The target is a DUF1349 domain-containing protein from Alphaproteobacteria.

Target sequence: MKLENLIDFEWLNEPENVNFADKEIRLVANANTDFWQALHHQIKKDNAHFFYKKTEGNFSFVVKWRFENTTPFKQCGIMARIDERNWFKASLLSKDENSPEIGTCLTVQGYSDWAGAMLSDMPNEIFYKLERRGDDFVCYYSLDGQTYIRLRQFYLRGVESEIKIGAYLASPQNESFEAVLDEIDFA

Starting minibinder sequence: QRANVTVEIGKLTVNQMTKLTFILHKKFEGVEGDIDAKKLILTVDMKLSDYDEVKKTVEDFVKENGN

Computed backbone of the complex, before any changes:
């Protein structure tokens, strides 16, 4: 990763510490952070950290994360966002070491969902890819950067031309989360 | 043989500190930037031989973009 190519990226909700070294970014997510909307239960969480650029038109976008442990529910992933109530995220979301789960959330007008699948083992690195063709999106993950597995095809309602796309991280419980972002590719 | 430059509290936002770090990575090899968002401090670490030019780049950026 060449950090000089990220000049158009900026933060929504800056994490407590960011270190830009050589070819990677080390991040520490604040405790008690998430992206989750459940307006039917009057729950609104929008304080997790999002490192993004604004973009128009079709794209292919890849992020790679490294980490030691994502339990419980510590997240580092990929996000496409129109606004607080309309966005997509993909991440691991694992309760414990016996429950390695990967999934997606599509939030439409303040109503989040979750679609998840169990993995065989807890990974310590992961790639996410998000592709846009018009108003249609497809998200994939990869454990090796070569074989990509589709997670979700979706539509973001109200997308005209501009959308925010980037890497996100969160730590929903009362502890921080450290992760390394070592690949960002936008085409 | 390393040196560093620290940008003081309140001169730049975190997004400006991030942008400055990327500008420095374009101009210099082996530069590292550390942002403490709670204290609003950017520390830039560089090869000692680059110190004067890095310091000038930082000072010029702060002058053009800071409070």
């Amino acid at each position: 990763m060449k950090l000089e190519n990220l000049i158009d990226f900026e933060w929504l909700n800056e994490p407590e510490n960011v270190n830009f070294a050589d070819k990677e970014i080390r991040l520490v997510a604040n405790a008690n952070t998430d992206f989750w909307q459940a307006l039917h239960h009057q729950i609104k969480k929008d304080n997790a950290h999002f490192f993004y650029k604004k973009t128009e038109g079709n794209f292919s976008f890849v992020v790679k994360w490294r980490f030691e442990n994502t339990t419980p529910f510590k997240q580092c992933g990929i996000m496409a966002r129109i606004d607080e109530r309309n966005w997509f995220k993909a991440s691991l979301l694992s309760k414990d070491e016996n429950s390695p789960e990967i999934g997606t959330c599509l939030t439409v007008q303040g109503y989040s969902d979750w679609a998840g699948a169990m993995l065989s083992d807890m990974p310590n690195e992961i790639f996410y890819k998000l592709e846009r063709r018009g108003d249609d999106f497809v998200c994939y993950y990869s454990l090796d950067g070569q074989t990509y597995i589709r997670l979700r095809q979706f539509y973001l309602r109200g997308v005209e031309s501009e959308i925010k796309i980037g890497a996100y991280l969160a730590s929903p419980q009362n502890e921080s989360f450290e992760a390394v972002l070592d690949e960002i590719d936008f085409a | 043989q390393r040196a560093n430059v620290t940008v003081e509290i309140g001169k730049l936002t975190v997004n400006q500190m991030t942008k400055l770090t990327f500008i420095l990575h374009k101009k210099f090899e082996g530069v590292e930037g550390d942002i403490d968002a709670k204290k609003l401090i950017l520390t830039v670490d560089m090869k000692l031989s680059d110190y004067d030019e890095v310091k000038k780049t930082v000072e010029d950026f702060v002058k053009e973009n800071g409070n």

Every structure and outcome here reflects how a prediction model sees the interface, and none was measured in a lab.

## Step 1: A37→H

Changing A37→H in a binder loop makes predicted binding much weaker. Alanine rests against target E16 and shares a backbone hydrogen bond with it. Histidine keeps that bond but lies against target E14 instead, which suggests that a larger side chain cannot take over alanine's close fit at E16. The starting sequence remains the working design.

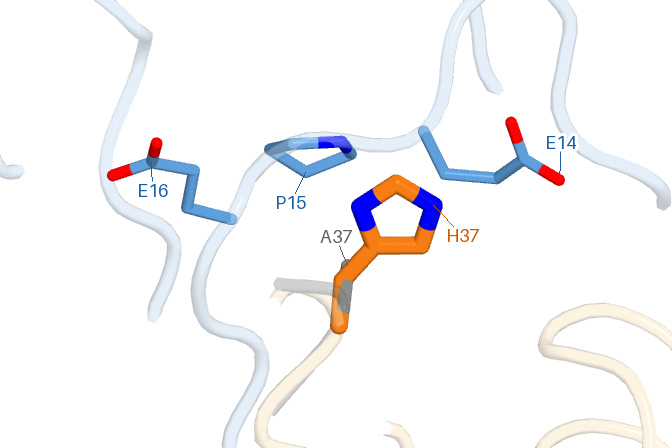
Binder A37→H near target E14, P15 and E16, with the old side chain gray, the new one orange and target residues blue. These views use one predicted model apiece and draw its polar contacts as dashes; only those that persist from model to model count as bonds in the text.

## Step 2: K19→L

With K19→L in the binder's first helix, the modelled interaction gets weaker. Lysine only grazes target I7, whereas leucine settles against it. Two hydrophobic side chains meeting would ordinarily be favorable, so the contacts do not explain this result. Lysine stays.

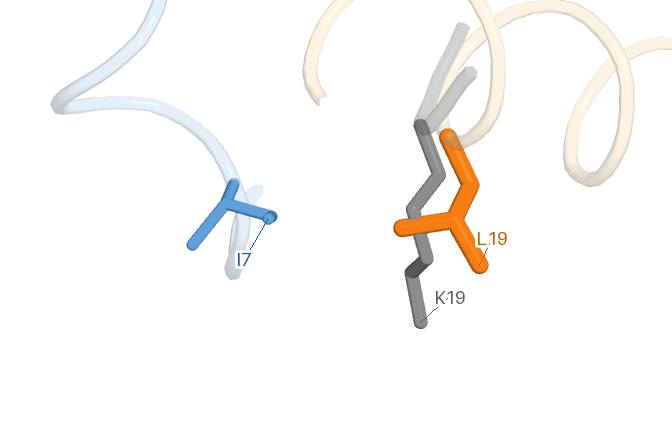
Binder K19→L beside target I7.

## Step 3: N15→W

N15→W, on the same helix, is expected to reduce affinity. Asparagine lies against target E10 and W11 and hydrogen bonds to the W11 backbone. Tryptophan reaches target L6, W11, F20 and F51, bonds to the backbone of target F9, and uses its own backbone to bond with target E14.

These contacts come with a different binding pose. The large ring may be accommodated only by shifting the binder, at a cost that outweighs the new packing. The change is dropped.

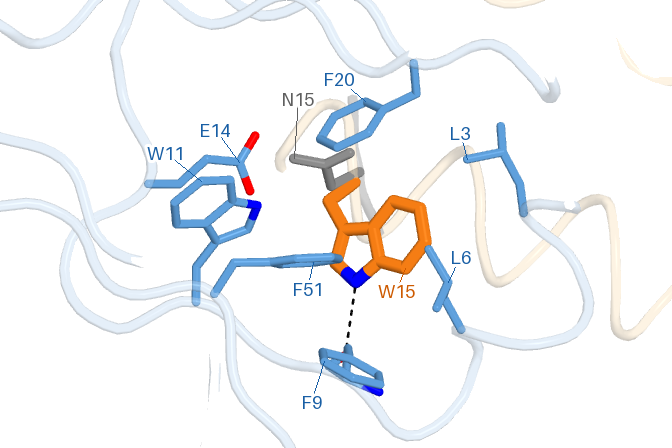
Binder N15→W with target L3, L6, F9, W11, E14, F20 and F51, the old binder superimposed on the new pose.

## Step 4: E32→Y

Predicted binding is weaker after E32→Y in the binder's second strand. Glutamate contacts target A21, and tyrosine extends that contact to target D22. An exposed acidic loop residue may offer an aromatic ring little, though the contacts give no clear cause for the decline. The working design keeps E32.

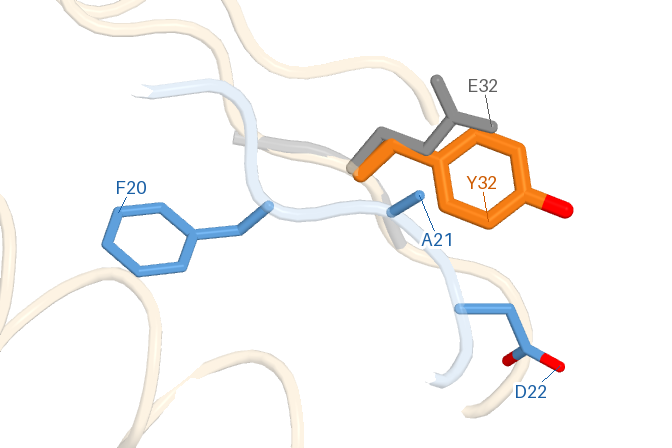
Binder E32→Y next to target F20, A21 and D22.

## Step 5: N15→S

The modelled interaction gets weaker with N15→S. Serine makes no lasting contact with the target, giving up asparagine's packing against target E10 and W11 and its hydrogen bond to the W11 backbone. Although serine is also polar, it is probably too short to span the gap. Asparagine is retained.

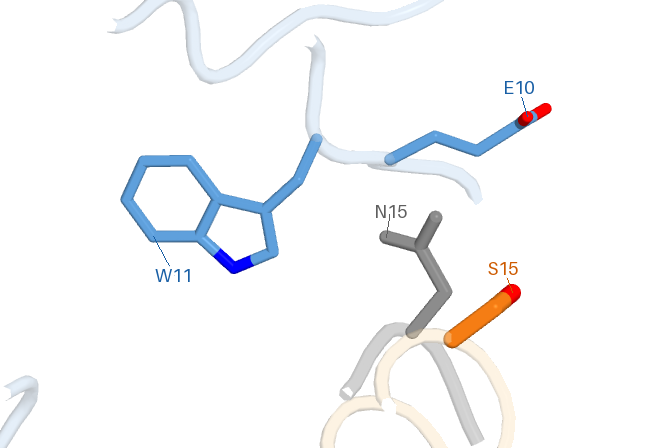
Binder N15→S facing target E10 and W11.

## Step 6: G33→H

G33→H in the second strand is expected to reduce affinity sharply. Glycine pairs its backbone with that of target F20, but with histidine the binder can no longer be placed reliably on the target. There are thus no trustworthy new contacts to interpret. The strand may need glycine's small size or backbone freedom to approach this closely, and G33 stays.

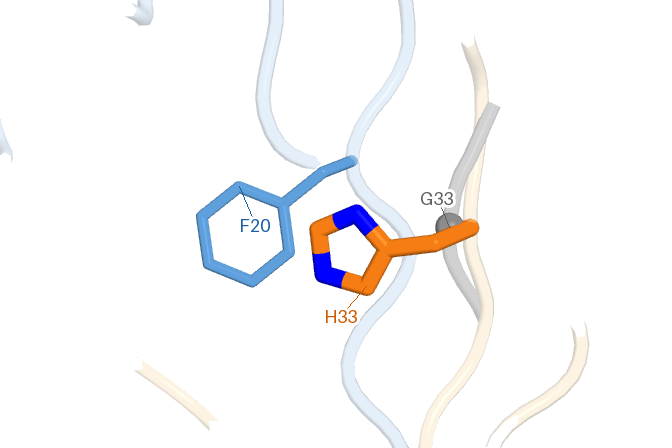
Binder G33→H and target F20.

## Step 7: D34→N

At the next strand position, D34→N makes predicted binding stronger. Aspartate hydrogen bonds to target N19, while asparagine bonds to target N17. The two side chains are similar in size, but the amide is neutral and can donate as well as accept hydrogen bonds. That may suit a target strand bearing both asparagines and the acidic E16. N34 becomes part of the working design.

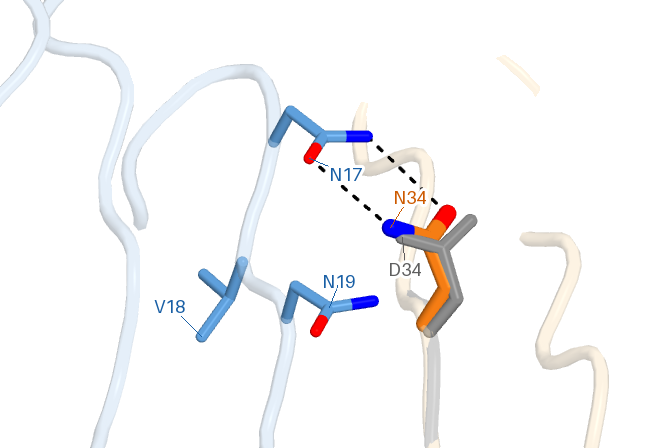
Binder D34→N alongside target N17, V18 and N19.

## Step 8: F22→L

F22→L in the first helix is expected to enhance affinity. Phenylalanine sits in a hydrophobic patch formed by target L3, L6, I7, F20 and F51. Leucine keeps these contacts except for F51, which binder T18 now reaches. Binder H25 also gains contact with target F20, while binder I35 loses it.

A plausible reading is that the smaller side chain lets the helix settle more comfortably while still covering the patch. The working design now carries D34→N + F22→L.

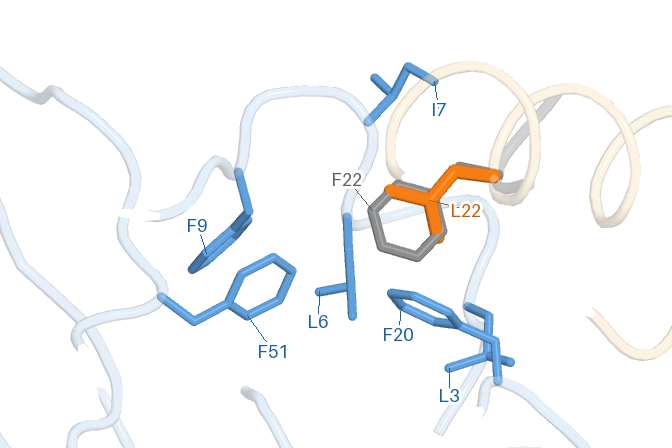
Binder F22→L among target L3, L6, I7, F9, F20 and F51.

## Step 9: V14→I

Predicted binding is essentially unchanged by V14→I in the first helix. Both side chains lean against target E14. Elsewhere, binder N34 gains a hydrogen bond to target N19, and binder T18 loses contact with target F20. These shifts may offset each other, and the extra carbon finds no new partner. The working design keeps valine.

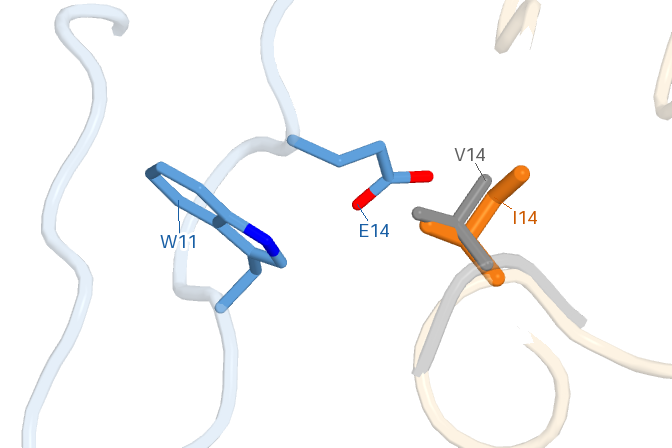
Binder V14→I near target W11 and E14.

## Step 10: I35→W

The modelled interaction gets much weaker with I35→W in the second strand. Isoleucine's backbone hydrogen bonds to target N17 and to the backbone of target V18. Tryptophan preserves the V18 bond and presses against target E14 and V18, but loses the N17 bond.

The helix is affected too: binder N15 loses its packing against target W11 and binder T18 leaves target F51, although binder H25 gains target A21. The bulky ring seems to disturb how helix and strand sit together on the target. Isoleucine remains.

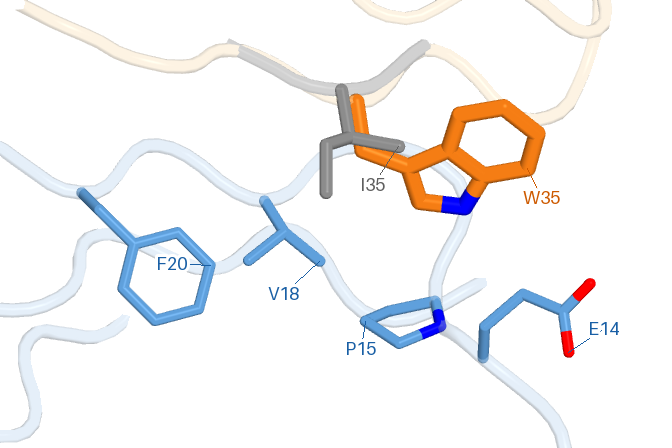
Binder I35→W with target E14, P15, V18 and F20.

## Step 11: H25→Y

After H25→Y in the first helix, predicted binding is weaker. Histidine touches target L3 and F20. Tyrosine keeps L3, but exchanges the F20 contact for a hydrogen bond to the backbone of target D22. Binder E32 also loses its hydrogen bond and packing with target N19 and sits near the like-charged target D22.

The longer ring may fit poorly between target L3 and F20, with an exposed hydrogen bond offering little in return. The change is not kept.

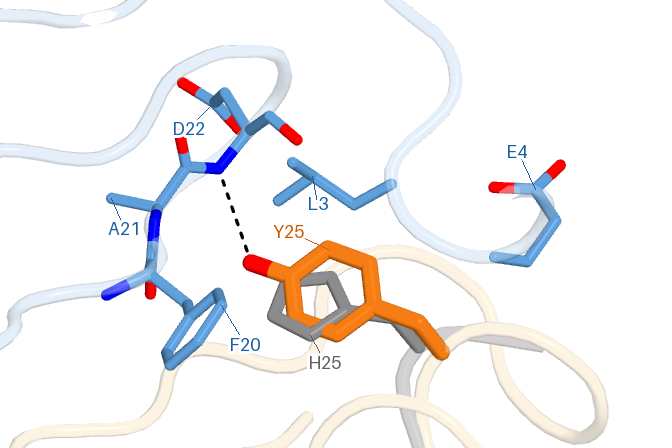
Binder H25→Y beside target L3, E4, F20, A21 and D22.

## Step 12: N34→L

N34→L is expected to reduce affinity. Leucine rests against target N19 but cannot make asparagine's side-chain hydrogen bond to target N17. Neighboring binder I35 loses its backbone bond to N17 as well, while regaining contact with target F20. Added packing apparently cannot replace hydrogen bonding on this polar side of the strand, so N34 stays.

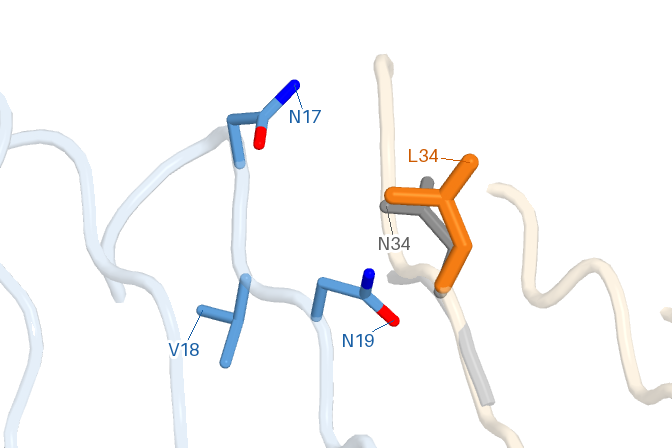
Binder N34→L across from target N17, V18 and N19.

## Step 13: N15→D

With N15→D, the modelled interaction gets weaker. Aspartate still touches target E10 and bonds to the backbone of target W11, but it no longer packs against W11 and it puts a negative charge beside E10. Repulsion and the lost packing are likely causes, since the side chain's shape hardly changes. The working design keeps N15.

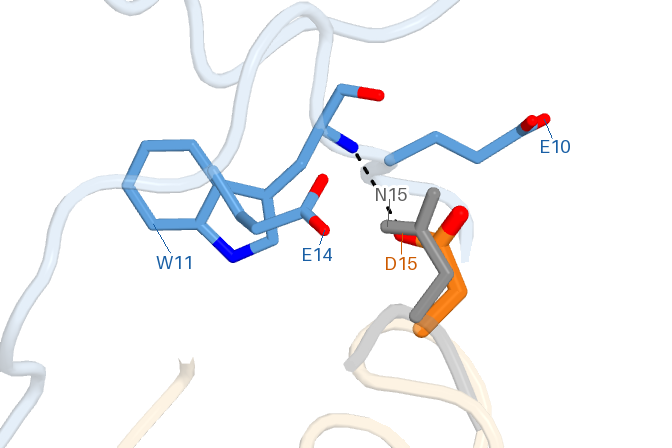
Binder N15→D near target E10, W11 and E14.

## Step 14: N34→E

Changing N34→E leaves predicted binding weaker. Glutamate maintains a hydrogen bond to target N17 and adds contact with target N19. Its neighbors lose out, however: binder E32 no longer bonds to or touches N19, and the backbone of binder I35 releases N17. The longer, charged side chain may unsettle this polar network. Asparagine stays, having now been favored over aspartate, leucine and glutamate.

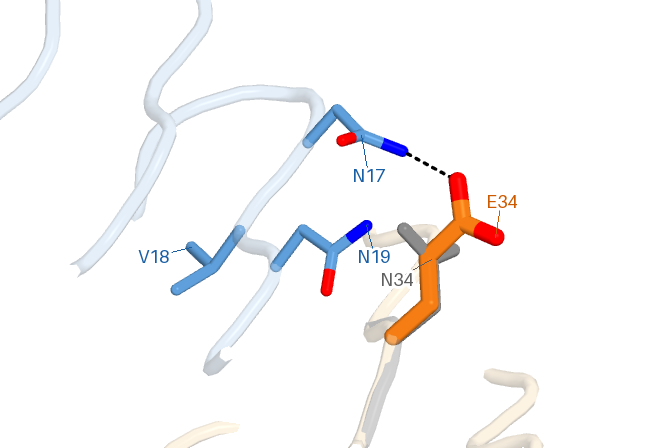
Binder N34→E alongside target N17, V18 and N19.

## Step 15: V31→W

V31→W, in the loop before the second strand, is expected to reduce affinity greatly. Valine only brushes target F20 and A21, while tryptophan lies firmly against F20. At the same time, binder H25 loses F20, binder N15 loses target E10, and binder I35 loses its backbone bond to target N17. The ring probably competes for a surface the helix already covers, with effects across the interface. Valine is retained.

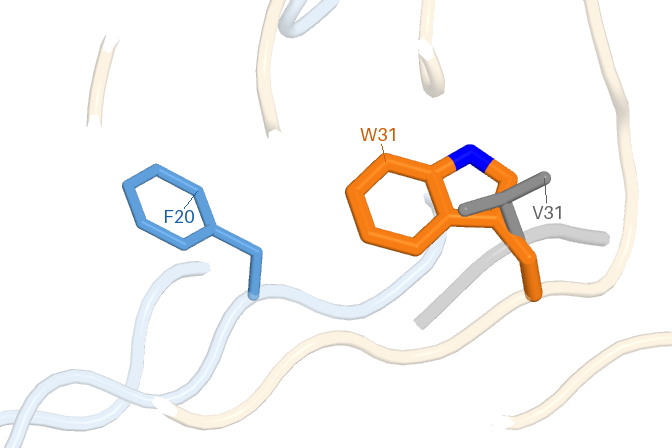
Binder V31→W and target F20.

## Step 16: H25→I

The modelled interaction gets stronger with H25→I. Like histidine, isoleucine contacts target L3 and F20, so the gain may come from a branched, nonpolar side chain matching these hydrophobic partners better. Binder N34 also adds a hydrogen bond to target N19.

Binder E32 gives up its bond and packing with target N19 and sits near target D22, just as it did with H25→Y. That shift alone therefore cannot explain the difference between tyrosine and isoleucine. I25 joins the working design.

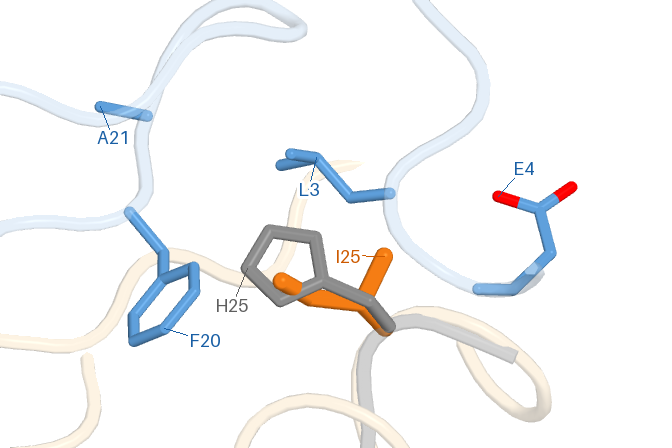
Binder H25→I with target L3, E4, F20 and A21.

## The resulting design and the target's preferences

The best design carries F22→L + H25→I + D34→N. Its predicted binding is much stronger than that of the starting design, and its interface is modelled with confidence.

Final sequence: QRANVTVEIGKLTVNQMTKLTLILIKKFEGVEGNIDAKKLILTVDMKLSDYDEVKKTVEDFVKENGN

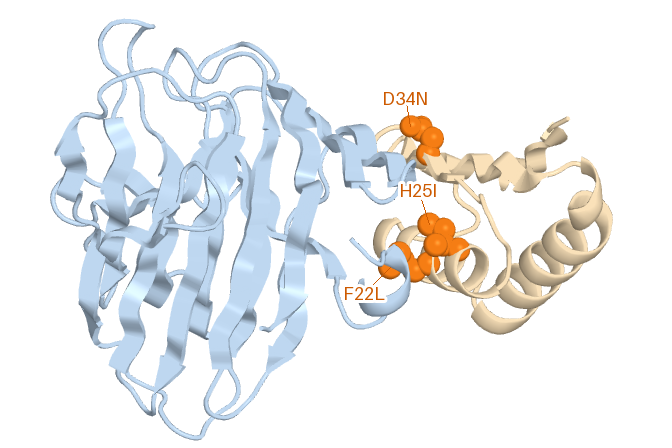
The whole final complex, with the target pale blue, the binder pale orange and the side chains that differ from the start as orange spheres.

The predictions favor a helix that covers target L3, L6, I7, F20 and F51 with moderately sized side chains. Binder L22 and I25 do better than the aromatic residues tried in their places, with T18, K19 and T21 completing the coverage. Binder position 15 favors asparagine, which reaches the backbone of target W11 without setting a negative charge beside target E10. Position 14 accepts valine or isoleucine.

They also favor close backbone pairing, with binder G33, I35 and A37 bonded to target F20, V18 and E16, respectively. Glycine, isoleucine and alanine are worth keeping there, although each was compared with only one bulky alternative. Binder position 34 favors a neutral amide that can bond with target N17 and N19. Binder K38 forms a salt bridge with target E16 in the final model, but its contribution is untested.

The changes to avoid, according to the predictions, are large rings at binder positions 31, 33, 35 and 37 above all, followed by acidic side chains at 15 and 34. Extra contact is not enough by itself, as W15, L19 and Y32 on the binder show. The favored changes match the local chemistry of the target without adding bulk.